# Binder mutations at the interface with an HI0074 family subunit

The target was the HI0074 family nucleotidyltransferase substrate-binding subunit from Bacillaceae.

Target sequence: MNDIIRDAAIQRFEFTFEASWKAAKQYLFDIEGLDIGSPKGVIRSSREVGLLSDDETILALKMVDHRNLTVYTYNEELSIEIFQQLTNYLDLIGKWLKQIKERC

Starting minibinder sequence: MPNRFSKEFLDIILRQLEFLLSVVSNPKGRSKALRQSKGLLVAEAIIKKVAERFRDGDDEDPTDSEVEEYRKEFMEKLERN

Backbone model:
Amino acid sequence: MNDIIRDAAIQRFEFTFEASWKAAKQYLFDIEGLDIGSPKGVIRSSREVGLLSDDETILALKMVDHRNLTVYTYNEELSIEIFQQLTNYLDLIGKWLKQIKERC
Amino acid sequence: MPNRFSKEFLDIILRQLEFLLSVVSNPKGRSKALRQSKGLLVAEAIIKKVAERFRDGDDEDPTDSEVEEYRKEFMEKLERN
Repeated sequence: MNDIIRDAAIQRFEFTFEASWKAAKQYLFDIEGLDIGSPKGVIRSSREVGLLSDDETILALKMVDHRNLTVYTYNEELSIEIFQQLTNYLDLIGKWLKQIKERC
Repeated sequence: MPNRFSKEFLDIILRQLEFLLSVVSNPKGRSKALRQSKGLLVAEAIIKKVAERFRDGDDEDPTDSEVEEYRKEFMEKLERN
């Protein structure tokens, strides 16, 4: 039961993260004139334009590393480790996208 | 000046994030009070559709018109069931 809920939350984090960093990419292109092709590049450019603080950028880069590891979450220990961080990552994405929304 | 950036899609993502936070933060996240509404199920379906487009090589966000078309499509499918 808890494993099923954890796996579902991680899966939803995966596609929500994908949509989110691509939305930020589009914002950077349309509004800031920056053409960035990778999630970490989008995050670093977001820091440069003030969408993320220094601490938020560090957490966001760690989030990308964990997102890339979700293909291995058949490993229970890794799955638990990622799940324990999800509230921090989801909160971060929310703050990031709200900053984008305020500038539009 | 037309802008490909979709504020409507951004709002859909934000709505999904609020739901996911409520589920993950609640130690008993199986409560009936946390069941997804039809609107949240549709928002999730839209995000999944767009994420699939990105994975297939279409790296542009949907327009506001496309988002509304997806919303109508997924709401109609949900109400048939």

All structures and binding effects here were predicted by a model, and experiments might show something different.

## The binder's first helix and the loops

The first step, K7L+I13L+G29D, ranked far worse than the starting design, which remained the current lead. In the binder's first helix, K7 had hydrogen-bonded to the backbone of target C104, and I13 had rested against target A19 and L97; loop residue G29 had no steady partner. The variant could not be placed reliably. Removing the lysine's amine or reshaping the side chain at 13 may have been responsible.

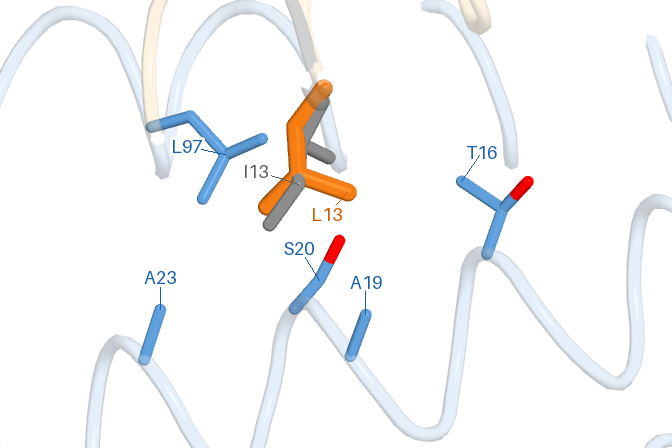
Binder mutation I13L, with the old side chain in gray, the new one in orange, and target residues including A19 and L97 in blue. These views use one predicted model apiece and draw its polar contacts as dashes; the text counts only contacts that most of the models share.

Q16L alone lowered predicted affinity and was dropped. The glutamine, midway along the first helix, had only grazed target R12 and T16, and the leucine similarly grazed F15 and T16. Added hydrophobicity thus bought no substantial packing, although such faint contacts did not explain the loss.

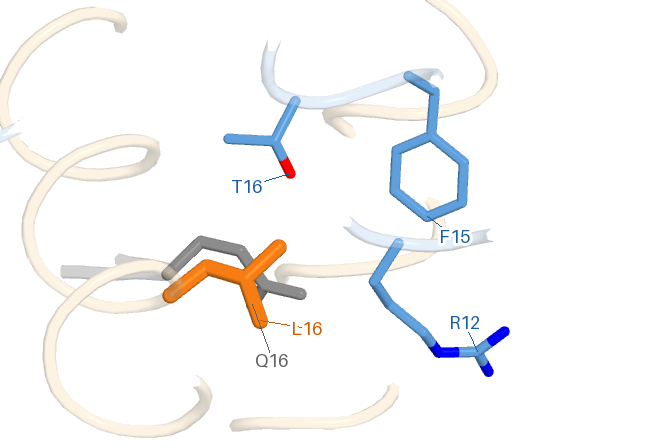
Binder mutation Q16L beside target R12, F15 and T16.

R4L+L10V+E60S+D61T brought a large predicted gain and became the current lead. In the binder's N-terminal loop, L4 stayed against target Q26 and added a backbone hydrogen bond to target D30. In the first helix, the smaller V10 kept target K101 but lost L97. In the loop after the second helix, S60 gave up a faint contact with target Q26, and T61 shifted from Q26 to K22. Binder F5 also gained packing against target D30, while binder K48 came close to the like-charged target R12. Better seating of the loops may have outweighed that repulsion, but no single mutation could be credited.

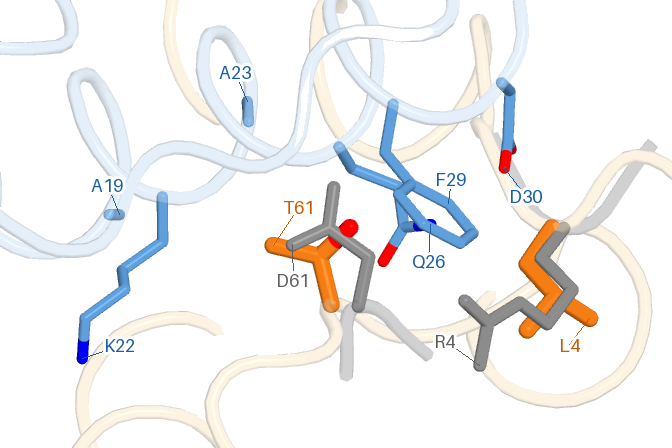
Binder mutations D61T and R4L, with target K22, Q26 and D30.

## The surface around target F15 and the helix ends

With I47D, predicted affinity fell sharply, and the lead was kept. I47, in the binder's second helix, had lain against target F15, and the variant had no dependable binding pose. A carboxylate is costly to strip of water, and an aromatic ring probably offered little compensation.

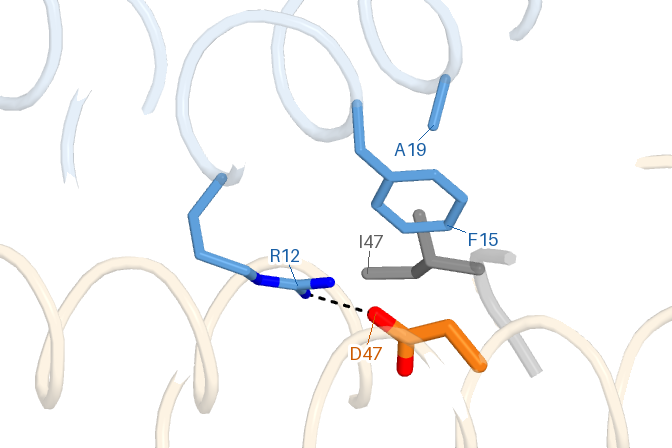
Binder mutation I47D near target R12, F15 and A19.

L20Q+I47L+S60P ranked far worse and was discarded. Binder L20 had contacted target R12 and L90, I47 had met target F15, and S60 had no steady partner. The new complex was too uncertain to interpret. A polar amide in place of L20 was a plausible cause, as were altered branching at 47 and a loop stiffened by proline.

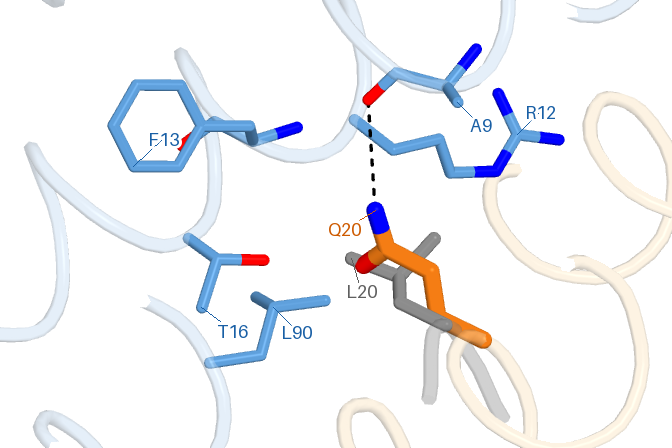
Binder mutation L20Q among target R12, F13, T16 and L90.

The next step, K7L+Q16L+T61D, produced a large predicted loss and was not retained. It replaced the lysine bonded to target C104 and the threonine against target K22, and no credible pose emerged. Q16L had been unfavorable alone, and K7L had now appeared in two poorly ranked combinations, though its own effect remained unknown.

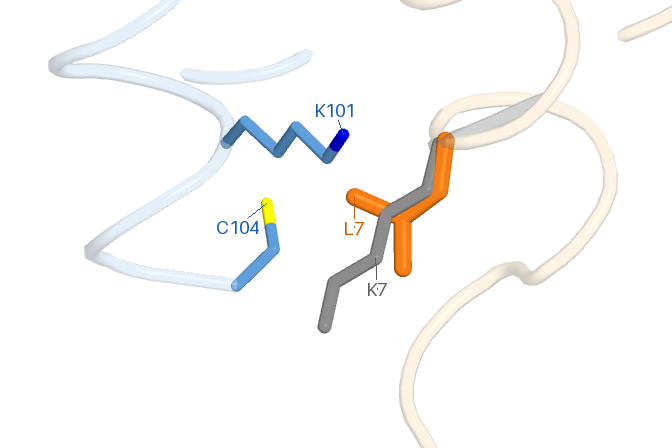
Binder mutation K7L beside target K101 and C104.

I47V raised predicted affinity and was carried forward. Valine preserved the contact with target F15 and, unlike aspartate, remained nonpolar and β-branched. Elsewhere, binder Q16 settled against target T16, binder L20 reached target F13, and binder K48 no longer sat close to target R12. Trimming one carbon may have let both helices seat more comfortably.

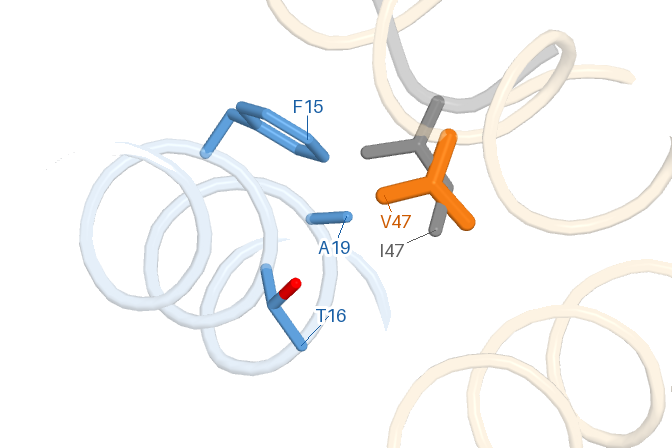
Binder mutation I47V with target F15, T16 and A19.

## The hydrophobic face and its edges

L14P+L17H+V47A+A51L ranked far worse than the new lead and was set aside. Binder L14 had covered target G94, L97 and K98, and L17 had met target T16, L90 and I93, while V47 and A51 both touched target F15. No reliable pose was found. Each mutation carried a possible penalty: proline disrupts helices, histidine adds polarity, alanine could leave a gap, and leucine could crowd the target's ring.

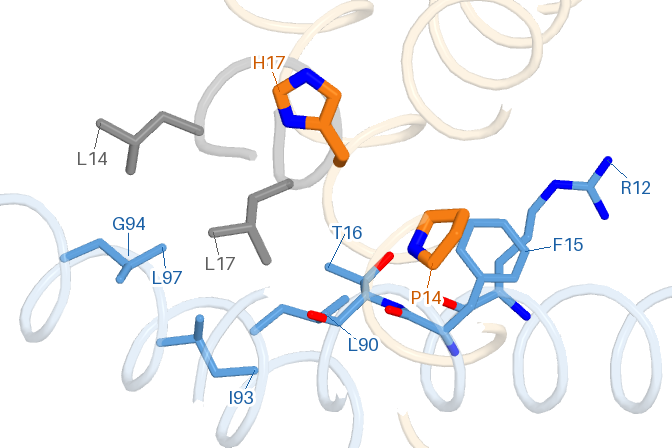
Binder mutations L17H and L14P, with the variant overlaid on the earlier design's pose, near target T16, L90, I93, G94 and L97.

L20F left predicted affinity essentially unchanged, so leucine stayed. The ring retained target R12, F13 and L90 and extended to A9, and binder Q16 formed a hydrogen bond with target T16. However, binder V24 lost target F83. The site apparently had room for a larger hydrophobic group, with gains and losses roughly cancelling.

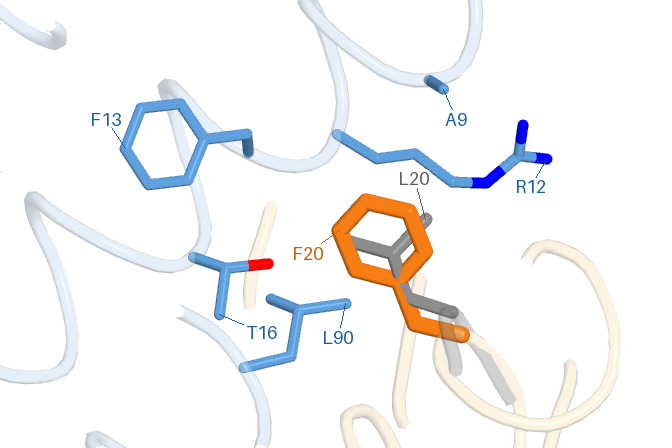
Binder mutation L20F among target A9, R12, F13 and L90.

The reversion L4R ranked about level with the current lead, which was kept. Arginine made the same contact with target Q26 and the same backbone hydrogen bond to target D30, although binder L20 lost target F13. A main-chain bond need not depend on the side chain, and the result suggested that R4L had contributed little to the earlier gain.

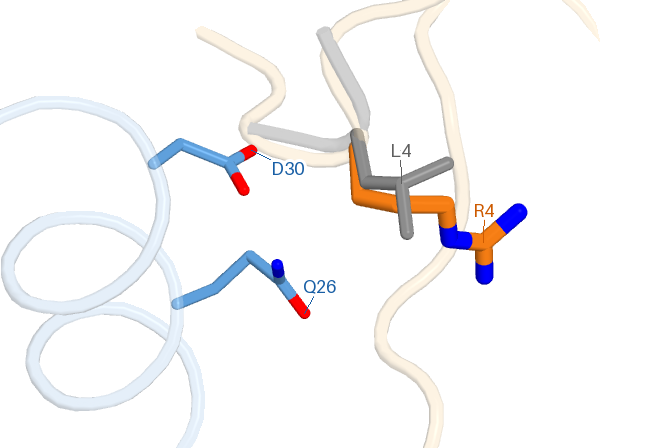
Binder mutation L4R beside target Q26 and D30.

A large predicted loss followed F5W+L14V+P27S, which was rejected. Binder F5 had nestled among target Q26, Y27, D30, I100 and C104, and P27, at the far end of the first helix, had touched target M1 and I5. The variant's placement was uncertain. Tryptophan may have crowded the F5 site, or the shorter valine may have covered target G94, L97 and K98 less well.

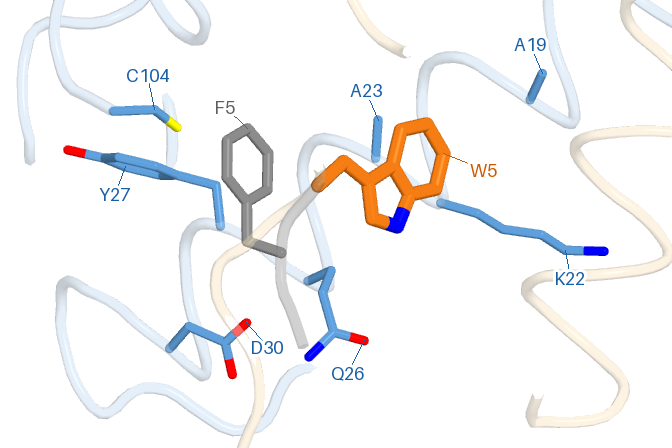
Binder mutation F5W with target Q26, Y27, D30 and C104.

F9E+L20I+L21V+V24L gave much lower predicted affinity, leaving the lead unchanged. Binder F9 had covered target A19 and A23, L21 had met target T87 and L90, and V24 had met target F83 and L86. Without a trustworthy pose, the cause could only be inferred: glutamate seemed ill suited to a patch of alanines, and the other mutations reshaped a continuous hydrophobic ridge.

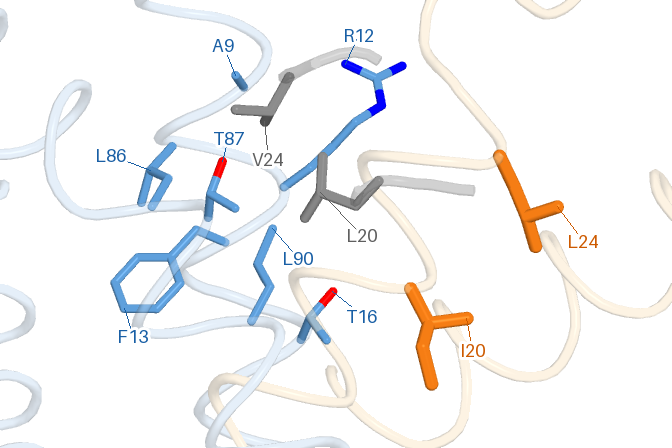
Binder mutations L20I and V24L, with the variant overlaid on the earlier design's pose, near target R12, F13, L86 and L90.

F9Q+L21A+F54I ranked far worse and was not adopted. It removed the rings that had lain against target A19 and A23 and, from the second helix, against target E18 and K22. It also shortened the side chain facing target T87 and L90. The combined loss of nonpolar surface may explain why no convincing complex was obtained.

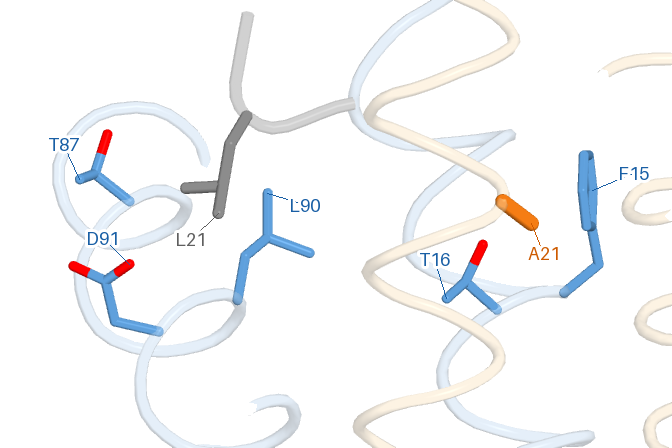
Binder mutation L21A, with the variant overlaid on the earlier design's pose, near target T87, L90 and D91.

For F5T+S25T+E44Y+K48F, predicted affinity was far lower, and the lead stood. Binder E44 had formed a salt bridge with target R12 and, like K48, had leaned on target F15, whereas S25 had merely brushed target T87. The variant had no reliable pose. Losing the F5 ring and losing the E44 charge were both plausible causes.

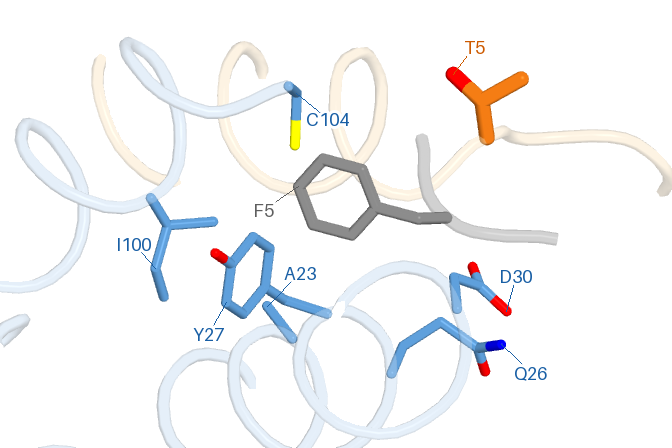
Binder mutation F5T among target Q26, Y27, D30, I100 and C104.

## The pocket beside target Y27

N3S+F5W+L14I+L20I ranked worse and was dropped. Binder S3, like the asparagine, only skimmed target D30. W5 stayed in the pocket and kept the backbone hydrogen bond to target D30 but lost its packing there. I14 lost target G94, and I20 exchanged target F13 for T16. Binder V10 and V47 gained contacts with target K101 and T16, respectively, but binder K7 let go of target C104. Tryptophan could therefore be accommodated, though the mutations together seemed to loosen the fit.

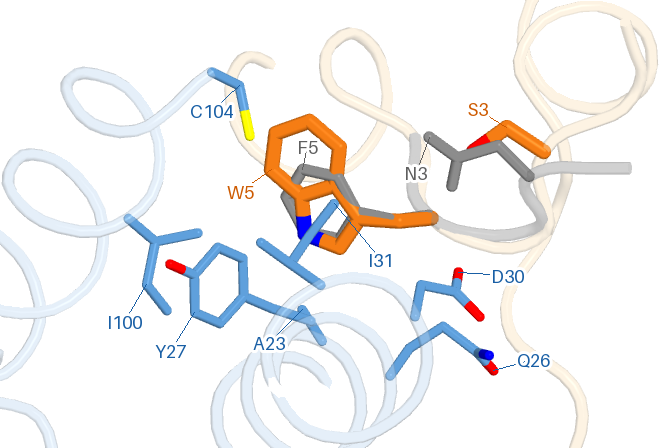
Binder mutations F5W and N3S, with target Q26, Y27, D30, I100 and C104.

F5Y on its own caused a large predicted loss, and phenylalanine was retained. Tyrosine hydrogen-bonded to target D30 and reached I31, but lost I100. The backbone bonds from binder positions 4 and 5 to target D30 disappeared, as did the bond from K7 to target C104 and the contact of Q16 with target T16. Accommodating one hydroxyl apparently displaced the loop, costing more than the new bond returned.

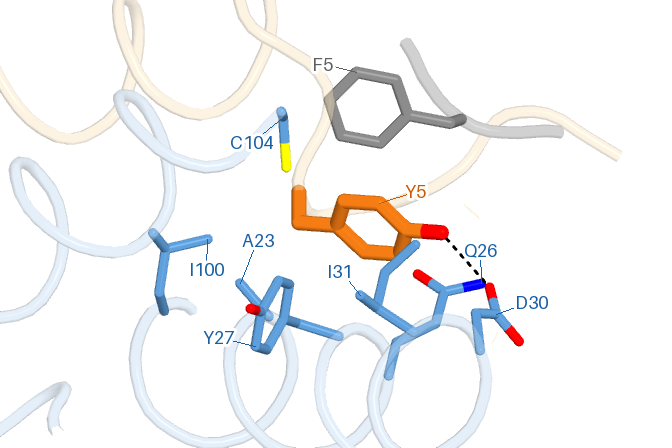
Binder mutation F5Y, with the old binder overlaid on the new pose, among target Y27, D30, I31, I100 and C104.

## The charged rim at target D91 and R12

L4R+L21K+P27A gave higher predicted affinity and became the current lead. Binder K21 lost target T87 but kept L90 and formed a salt bridge with D91, a role suited to lysine's nonpolar stem and charged tip. A27 kept target M1 and exchanged I5 for F83. Binder K28 now lay against target F83 and hydrogen-bonded to T87, while binder F5 reached target I31. Because L4R had been neutral alone and its contacts were unchanged, the gain probably came from L21K, P27A or both.

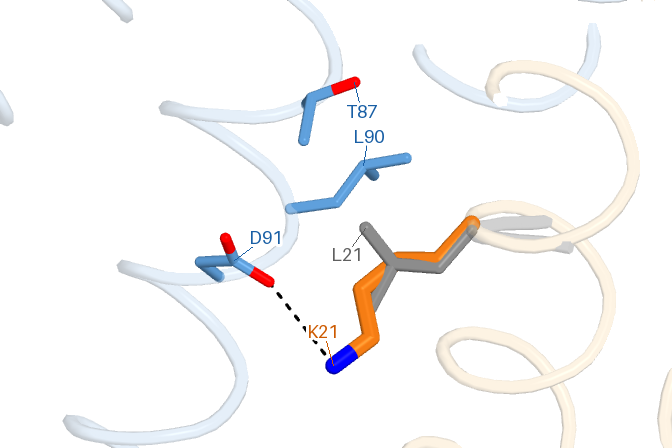
Binder mutation L21K beside target T87, L90 and D91.

R4K+K21I+A27Y+E44W ranked far worse and was discarded. It removed the binder's charged partners for both target D91 and target R12, and put a bulky ring where alanine had met target M1 and F83. No dependable pose remained, so lost charge pairing could not be distinguished from crowding.

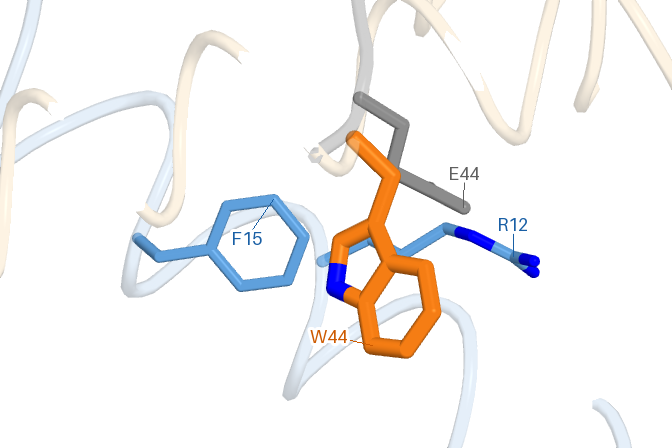
Binder mutation E44W, with the variant overlaid on the earlier design's pose, beside target R12 and F15.

## The interface as a whole

The best design carried L10V+L21K+P27A+I47V+E60S+D61T, with position 4 restored to arginine. It ranked far better than the start, and its interface was predicted with confidence.

Final sequence: MPNRFSKEFVDIILRQLEFLKSVVSNAKGRSKALRQSKGLLVAEAIVKKVAERFRDGDDSTPTDSEVEEYRKEFMEKLERN

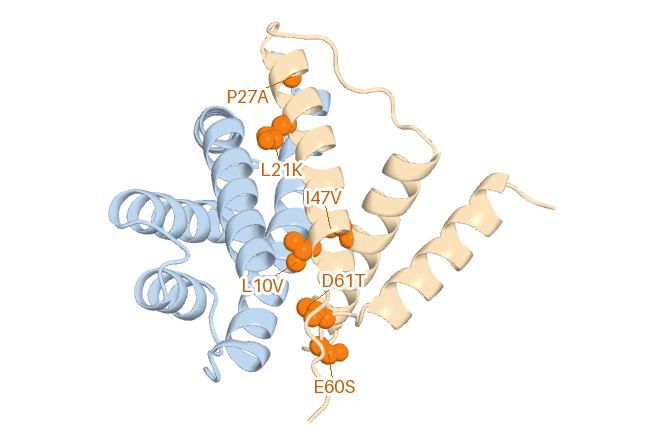
The whole final complex, with the target in pale blue, the binder in pale orange, and side chains that differ from the start as orange spheres.

The predictions favored a nonpolar face on the first helix, where binder F9, V10, I13, L14, L17, L20 and V24 covered the target surface around T16, A19, L86, L90 and L97. Most of these were varied only in combination, so their individual requirements remained uncertain. Single mutations gave clearer guidance: phenylalanine over tyrosine at 5, glutamine over leucine at 16, either leucine or phenylalanine at 20, and a compact valine at 47 against target F15. Position 4, which bonded through its backbone, accepted leucine or arginine.

Around this core, the favored design paired binder E44, D11, D59 and K21 with target R12, K101, K22 and D91, respectively, and used binder K7 and K28 for hydrogen bonds at either end of the first helix. The predictions argued most directly against an acidic residue at 47 and a ring hydroxyl at 5. Less directly, they disfavored combinations that put polar residues or proline into the hydrophobic face, or replaced the rim's salt bridges with bulky uncharged side chains.